Scientist: The target is a BlaI/MecI/CopY family transcriptional regulator from Alphaproteobacteria: MQPPSPSEMAVLKTLWNEGALSAREVHARLGGPQDWSYSTTRTLISRMVEKGLVSRRDSHGLAVFAPALSKAAVLSGMVRRFSAQVFDLDAPLPASAFAGSPLLDDDDLAELETLLEQEGGEKEN

The starting nanobody is: QLQLVESGGGLVQAGGSMRLSCAASRNIVKYVMGWHRQAPGKQRELVAKIDNRVAEYADSVKGRFTISRDNTKNTVYLQMNSLKVEDTAVYYCAAYLPASTLAYWGQGTQVTVSS

Modelled complex:
Amino acid sequence: MQPPSPSEMAVLKTLWNEGALSAREVHARLGGPQDWSYSTTRTLISRMVEKGLVSRRDSHGLAVFAPALSKAAVLSGMVRRFSAQVFDLDAPLPASAFAGSPLLDDDDLAELETLLEQEGGEKEN
Amino acid sequence: QLQLVESGGGLVQAGGSMRLSCAASRNIVKYVMGWHRQAPGKQRELVAKIDNRVAEYADSVKGRFTISRDNTKNTVYLQMNSLKVEDTAVYYCAAYLPASTLAYWGQGTQVTVSS
């Protein structure tokens, strides 16, 4: 999987921290800081649904969006590649190497460690 | 880290109602919250789950059970109506990390439905 773009990551971070949101709610958090229109927010979310980064569900006639991948799932692939290809390590860096990140809380670190300890990365079913 | 404590279980007559509560030790906004149950000799099964807005139910409980959450009180509820003997089980609260199979679990509360 290709890493999320900076804009896609901004949306994912919002959803990971706040749970499922409508497109209006996502825009309320990101439109100002990202300097983009509501139409831009809707288009970005729509493309993220097509790419499998975000899932859509309807709630009382309103589309609601949730992350389709956990923080740890997005990061584990990147960490494995960096560990093997950049640092020539026989095993991935441990999740504790990233404990200083404001992106990762204790829950995220625990899940990331679990994923990095799994063999391969082909647990897709 | 996240601790979940269920309450509200007990003995109830068939056809009756009962409300389970699950108190979380911290904010639950980011989690998908759920209720599972395990009857004697059976595997644990999903009963209901809810993100911020969307609830999903097992077919066996649709129309009888309602899951809800109050994020300001860090609490999740399961309202169980029209209870049947088959609903007898230990009920567990769960909190799932976003888009993850990893979850925190409570200790469970017994629900017994007598005929």
């Amino acid at each position: 999987m290709q890493p999320p773009s900076p804009s896609e990551m901004a949306v994912l971070k919002t959803l990971w921290n706040e749970g499922a949101l409508s497109a209006r709610e996502v825009h309320a958090r990101l439109g100002g800081p990202q300097d983009w229109s509501y139409s831009t927010t809707r288009t970005l979310i729509s493309r993220m649904v097509e790419k499998g980064l975000v899932s859509r569900r309807d709630s009382h006639g309103l589309a609601v969006f949730a992350p389709a991948l956990s923080k740890a799932a997005v990061l584990s692939g990147m960490v494995r590649r960096f560990s093997a290809q950049v640092f020539d390590l026989d095993a991935p860096l441990p999740a504790s190497a990233f404990a200083g990140s404001p992106l990762l809380d204790d829950d995220d670190l625990a899940e990331l460690e679990t994923l990095l300890e799994q063999e391969g990365g082909e647990k897709e079913n | 880290q996240l601790q979940l404590v269920e309450s509200g279980g007990g003995l109830v007559q068939a056809g009756g109602s009962m409300r389970l509560s699950c108190a979380a030790s911290r904010n639950i906004v980011k989690y998908v919250m759920g209720w599972h149950r395990q009857a004697p000799g059976k595997q644990r099964e999903l009963v209901a789950k809810i993100d911020n807005r969307v609830a999903e139910y097992a077919d066996s409980v649709k129309g009888r059970f309602t899951i809800s959450r109050d994020n300001t009180k860090n609490t999740v509820y399961l309202q169980m109506n029209s209870l049947k003997v088959e609903d007898t089980a230990v009920y567990y609260c769960a909190a799932y990390l976003p888009a993850s199979t990893l979850a925190y679990w409570g200790q469970g509360t017994q629900v017994t439905v007598s005929s």

Colleague: All structures and binding outcomes here are computed predictions, not measurements.

Scientist: Numbering each chain sequentially, is the nanobody variant with E56->D and L97->K an upgrade?

Colleague: No, more of a predicted sidegrade, so the parent sequence stays. In CDR2, the shorter D56 keeps the salt bridge to target R57. In CDR3, K97 rests against target D107 as leucine does and adds bridges to D105 and D108, without a net gain for the pair.

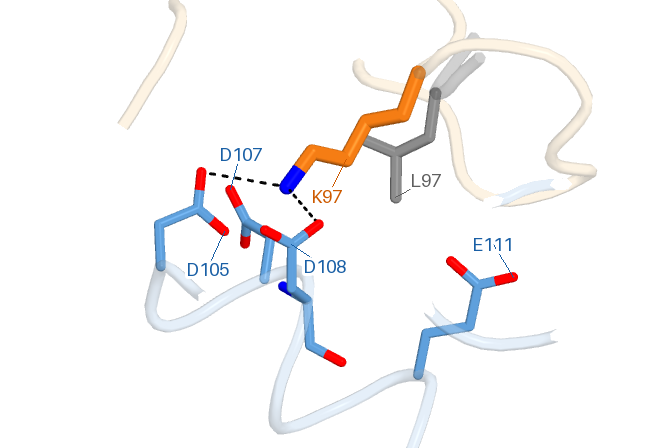
L97->K, with the old side chain gray, the new one orange, and target D105, D107 and D108 blue. Each close-up shows one of several predicted models, with close polar atoms joined by dashes; only those that persist from model to model count as bonds in the text.

Scientist: Suppose I introduce K30->R and P98->S. What happens to binding?

Colleague: Predicted binding decreases. In the parent sequence, K30 in CDR1 touches target N17 and bridges to D105 and D107, while P98 in CDR3 lies against target P67. The variant cannot be placed reliably, so its contacts are unknown.

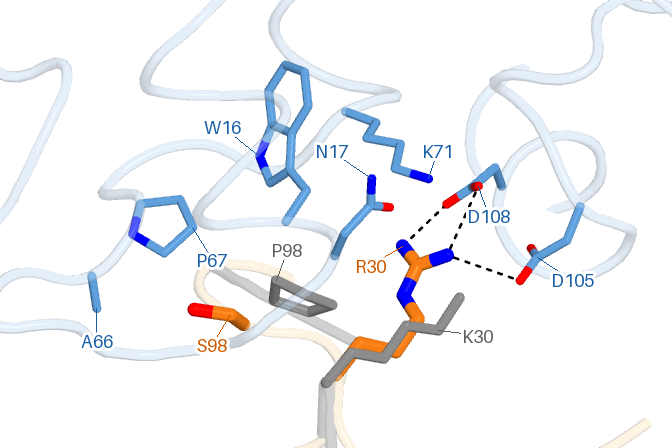
K30->R and P98->S near target N17, P67 and D105.

Scientist: Do K30->H, N52->W, L97->T and P98->Y reduce binding?

Colleague: Yes, they sharply reduce predicted binding, leaving no trustworthy pose. Mostly neutral histidine could forfeit K30's salt bridges, and tryptophan could lose the hydrogen bond from N52 in CDR2 to the target's E18 backbone, but no substitution is isolated.

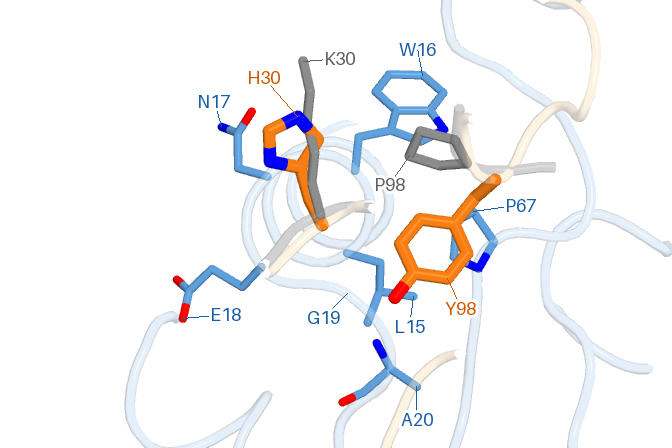
P98->Y and K30->H, overlaid on the earlier pose near target W16, N17 and P67.

Scientist: Can you tell me whether binding gets worse or better with K30->R and E56->D?

Colleague: Better, by prediction, and this becomes the parent sequence. R30 still touches target N17 and bridges to D105, but trades D107 for D108, despite the target's positive K71 nearby. D56 keeps its bridge to target R57. Arginine's broad charged tip may suit the acidic patch, though either substitution could contribute.

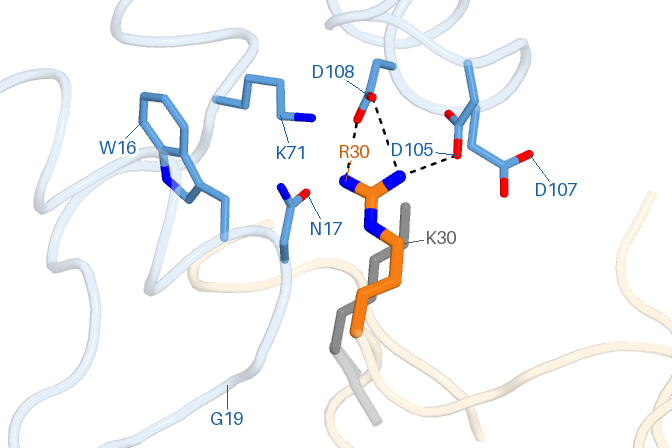
K30->R among target N17, K71, D105, D107 and D108.

Scientist: Is binding worse or better with R30->Y?

Colleague: Worse, as modelled. Tyrosine settles against target W16, P67, S70 and K71, and the nanobody shifts. R30's salt bridges disappear, as does the hydrogen bond from binder Y31 to target D107. The new packing apparently cannot compensate.

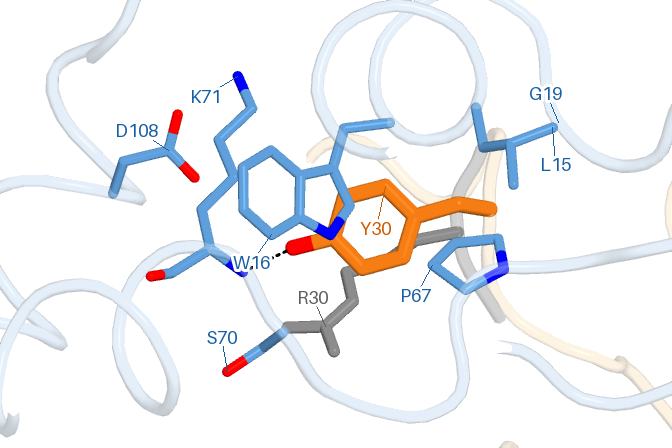
R30->Y near target W16, P67, S70 and K71, with the old binder overlaid on the new pose.

Scientist: Is R30->Y an upgrade alongside V54->Y, S100->M and L102->F?

Colleague: No, a predicted downgrade. Y30 packs the same way, again in a shifted pose. In CDR2, Y54 keeps target S59 but exchanges V64 for H60. In CDR3, M100 trades a hydrogen bond to target E111 for contact with L69, and F102 loses leucine's contacts with target D107 and E111.

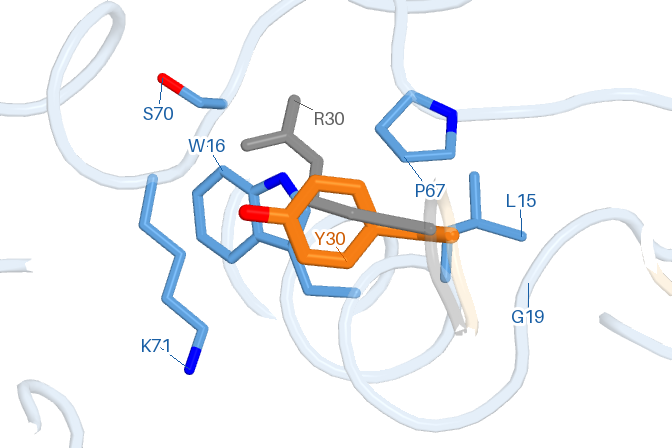
R30->Y beside target W16, P67 and K71, with the old binder superimposed on the new pose.

Scientist: What happens if I introduce R26->N, Y31->N, D56->E and A99->V?

Colleague: Predicted binding drops steeply, with no dependable pose. The variant replaces two CDR1 partners of target D107, the salt-bridging R26 and the hydrogen-bonding Y31. It also adds bulk where A99 in CDR3 meets target A68 and L69. Any of these could matter.

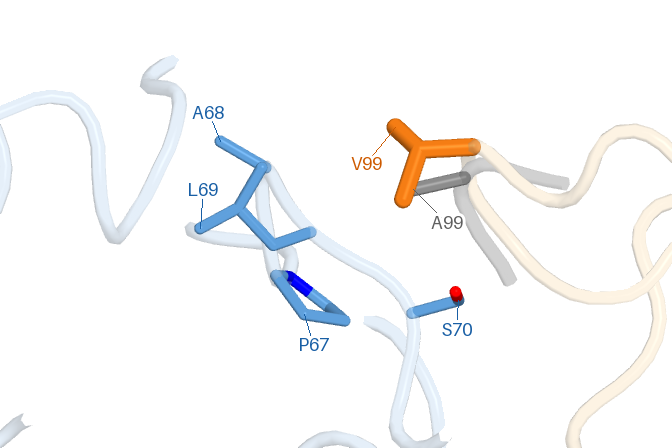
A99->V beside target A68, L69 and S70.

Scientist: Do R30->Y, D51->L, V54->I and D56->L reduce binding?

Colleague: Yes, greatly in the prediction, and the pose is uncertain. In the parent sequence, D51 in CDR2 hydrogen-bonds to the target's A20 backbone, and D56 pairs with target R57. Leucine side chains can do neither, which may compound the loss of R30.

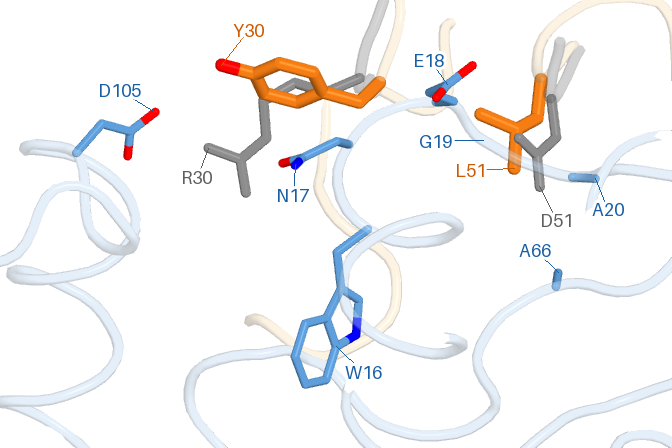
R30->Y and D51->L, overlaid on the earlier pose near target N17, A20 and D105.

Scientist: Does binding get worse or better with R30->K, L97->K, A99->G and A103->P?

Colleague: Worse, the prediction says. K97 bridges to target D105 and D108, while K30 holds neither, and binder Y31 loses target D107. G99 gains a backbone hydrogen bond to target S70. Position 103 in CDR3 has no lasting contact either way.

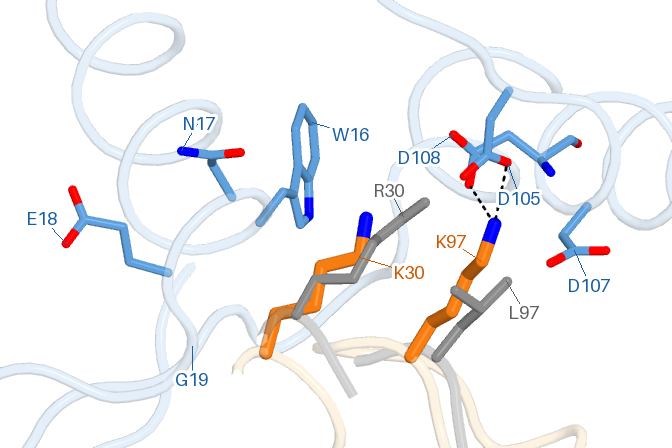
R30->K and L97->K near target N17, D105 and D108.

Scientist: Is binding worse or better with A99->G alone?

Colleague: Better, as computed, so G99 joins the parent sequence. Alanine's packing against target A68 and L69 gives way to a backbone-to-backbone hydrogen bond with S70. Losing the methyl group probably lets the two loops fit more closely. Binder R26 also gains a bridge to target D105, and binder L97 reaches target E111.

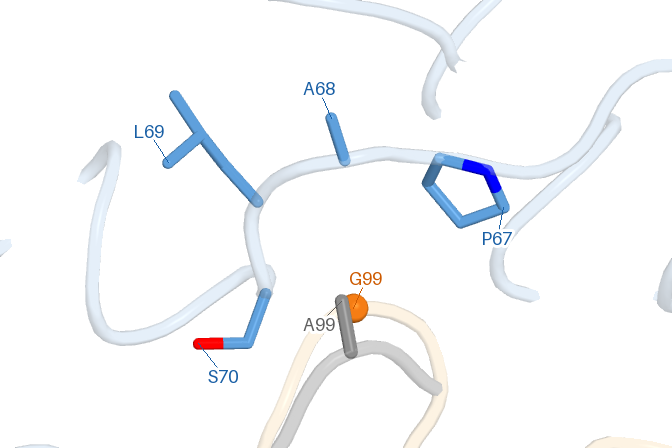
A99->G beside target A68, L69 and S70.

Scientist: Is G99->V with S100->N an upgrade?

Colleague: No, a large predicted downgrade, without a credible pose. Branched valine may obstruct the backbone's approach to target S70, and asparagine may not reproduce serine's hydrogen bond to target E111.

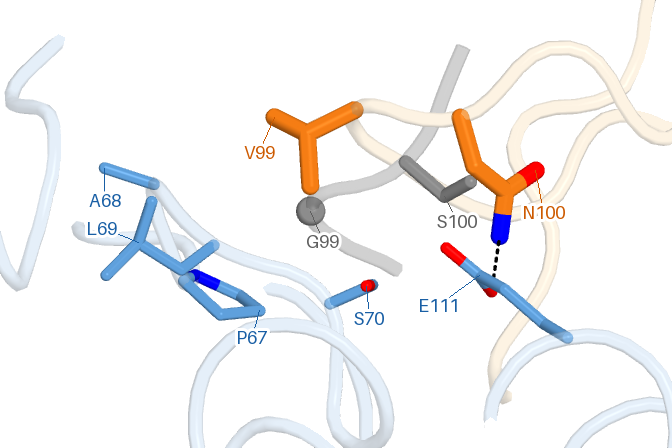
G99->V and S100->N near target S70 and E111.

Scientist: Suppose I introduce L97->K by itself. What happens?

Colleague: Predicted binding falls sharply. Leucine's packing against target D107 and E111 is replaced by bridges to D105 and D108, but binder R30 loses those same bridges and its contact with target N17. In this background, the two positive side chains seem to compete for partners.

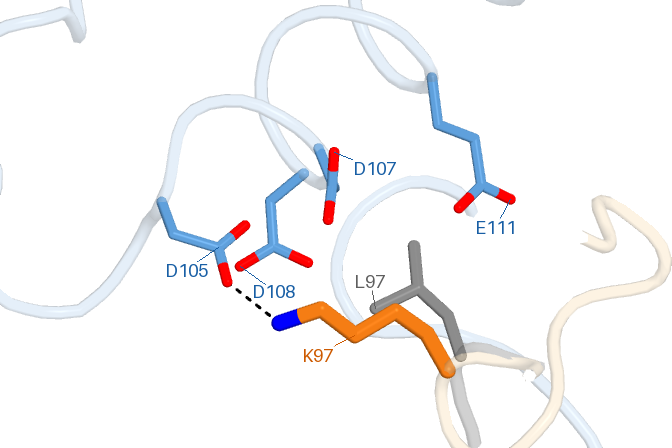
L97->K among target D105, D107, D108 and E111.

Scientist: Does L97->N reduce binding?

Colleague: Yes, the predicted loss is large. Asparagine hydrogen-bonds to target E111 but gives up leucine's packing along that helix. Binder D51 loses its bond to target A20, and binder P98 leaves target W16. New contacts with target E18 and V64 apparently fall short of compensating.

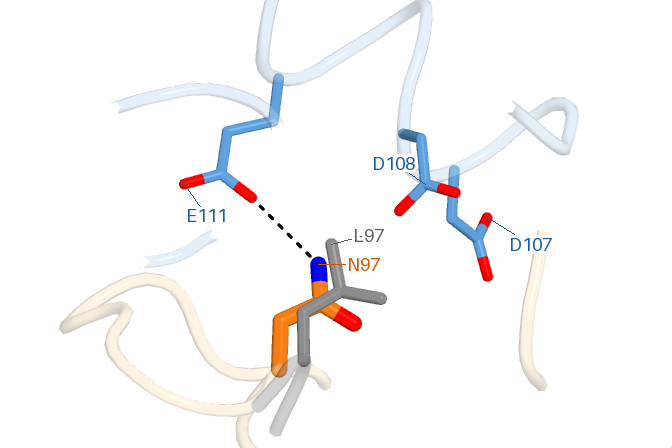
L97->N beside target D107, D108 and E111.

Scientist: Can you tell me whether P98->Y makes binding worse or better?

Colleague: Much worse, by prediction. Proline nestles against target W16, whereas tyrosine meets G19 and P67. Binder D51 also loses target A20, and binder V54 loses target V64. Proline's compact, rigid ring may hold CDR3 in a shape that fits.

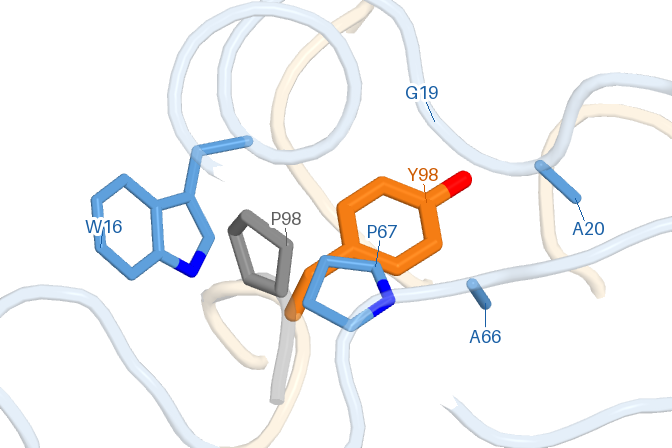
P98->Y near target W16, G19 and P67.

Scientist: Is binding worse or better with R30->A and G99->L?

Colleague: Far worse, as modelled, with no reliable placement. Alanine cannot make R30's salt bridges, and leucine may crowd the spot where G99 bonds to target S70. Their effects cannot be separated.

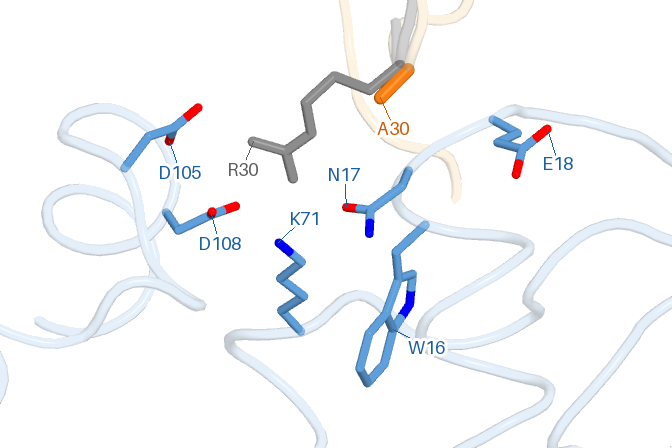
R30->A, overlaid on the earlier pose near target N17, D105 and D108.

Scientist: Is K49->Q an upgrade?

Colleague: No, a large predicted downgrade. K49 in CDR2 sits near target R57, so removing its charge might seem helpful, and glutamine makes no persistent contact. Binder D51 gains a bridge to target R57 but loses its bond to A20, and some packing on target V64 and D107 goes. The contacts don't readily explain so large a drop.

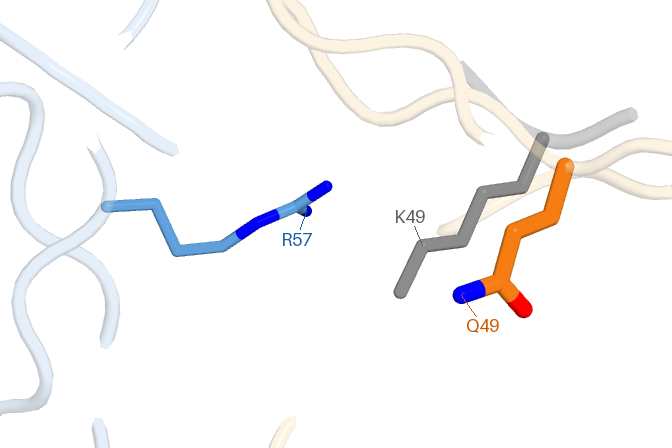
K49->Q beside target R57.

Scientist: What happens if I introduce L97->K with A103->P?

Colleague: Predicted binding decreases greatly. K97 again takes target D105 and D108, while binder R26 loses the first and binder R30 the second. P103, like alanine, makes no stable contact and offers no rescue.

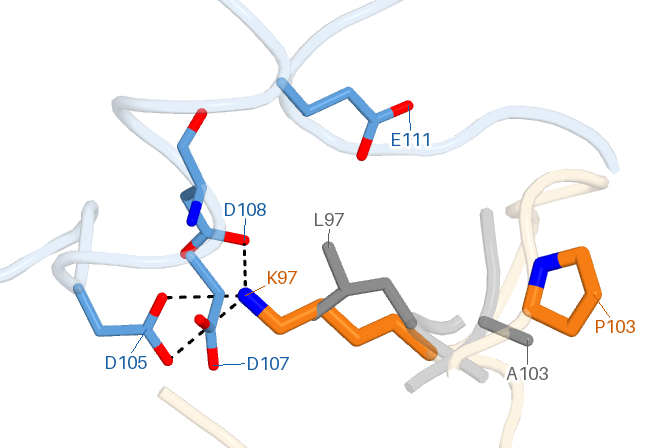
L97->K and A103->P with target D105, D107, D108 and E111.

Scientist: Do V54->F, Y96->R, L97->K and Y104->K reduce binding?

Colleague: No, they increase predicted binding, and all enter the parent sequence. F54 lies against target A20 and V64, where valine meets S59 and V64. In CDR3, K104 turns tyrosine's hydrogen bond with target D107 into a salt bridge, while position 96 has no steady contact before or after. K97 bridges to target D105 and D108, again costing binder R30 its D108 bridge. Aromatic packing or extra positive charge may offset K97's cost when alone, but the credit belongs to the set.

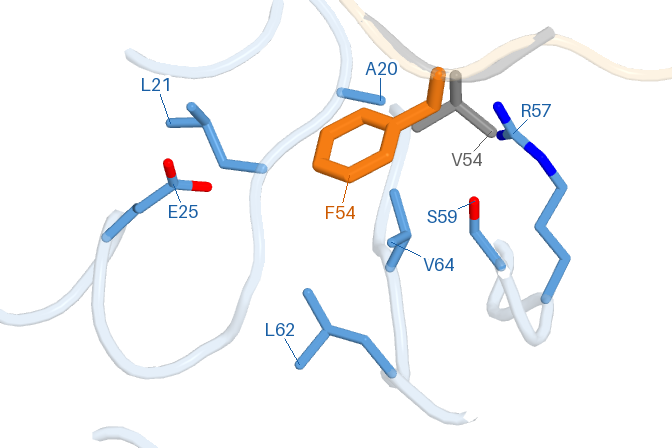
V54->F near target A20, S59 and V64.

Scientist: Does binding get worse or better with Y31->R?

Colleague: Worse, as predicted. The hydrogen bond to target D107 becomes a salt bridge, but binder K104 loses its packing there. Binder R26 also loses target D105, and framework Q1 loses its backbone bond to target D106. Another positive residue may overcrowd a site already served by R26 and K104.

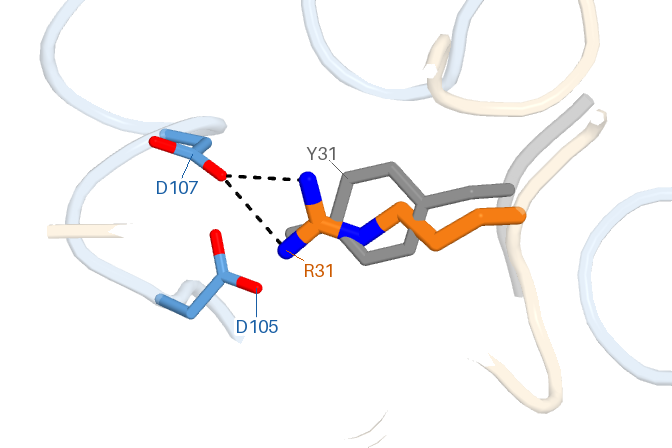
Y31->R beside target D105 and D107.

Scientist: Which design is best overall?

Colleague: The one carrying K30->R, V54->F, E56->D, Y96->R, L97->K, A99->G and Y104->K. It has a confidently modelled interface and is predicted to bind far better than the start: QLQLVESGGGLVQAGGSMRLSCAASRNIVRYVMGWHRQAPGKQRELVAKIDNRFADYADSVKGRFTISRDNTKNTVYLQMNSLKVEDTAVYYCAARKPGSTLAKWGQGTQVTVSS

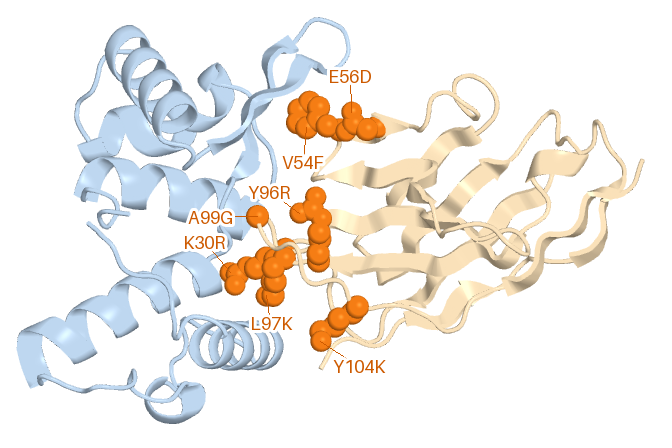
The final complex, with the target pale blue, the binder pale orange and the changed side chains as orange spheres.

Scientist: What does this target want from a binder?

Colleague: The predictions favor positive side chains facing target D105 to D108, supplied by binder R26, K97 and K104, with Y31 as a neutral hydrogen-bond donor. Lysine at 97 is favored only in combination. At binder position 30, arginine is preferred to tyrosine, although it ends up touching target N17 without its salt bridges.

In CDR3, they favor P98 against target W16 and P67, glycine at 99 for the backbone bond to target S70, and S100 and L102 against target E111. In CDR2, the favored design has polar D51 and N52 bonding to the target's A20 backbone, hydrophobic F54 on target A20 and V64, and R53 and D56 pairing with target E25 and R57 respectively.

They disfavor bulk at binder positions 98 and 99, asparagine at 97, glutamine at 49, and new salt bridges that merely displace a neighbor's contacts.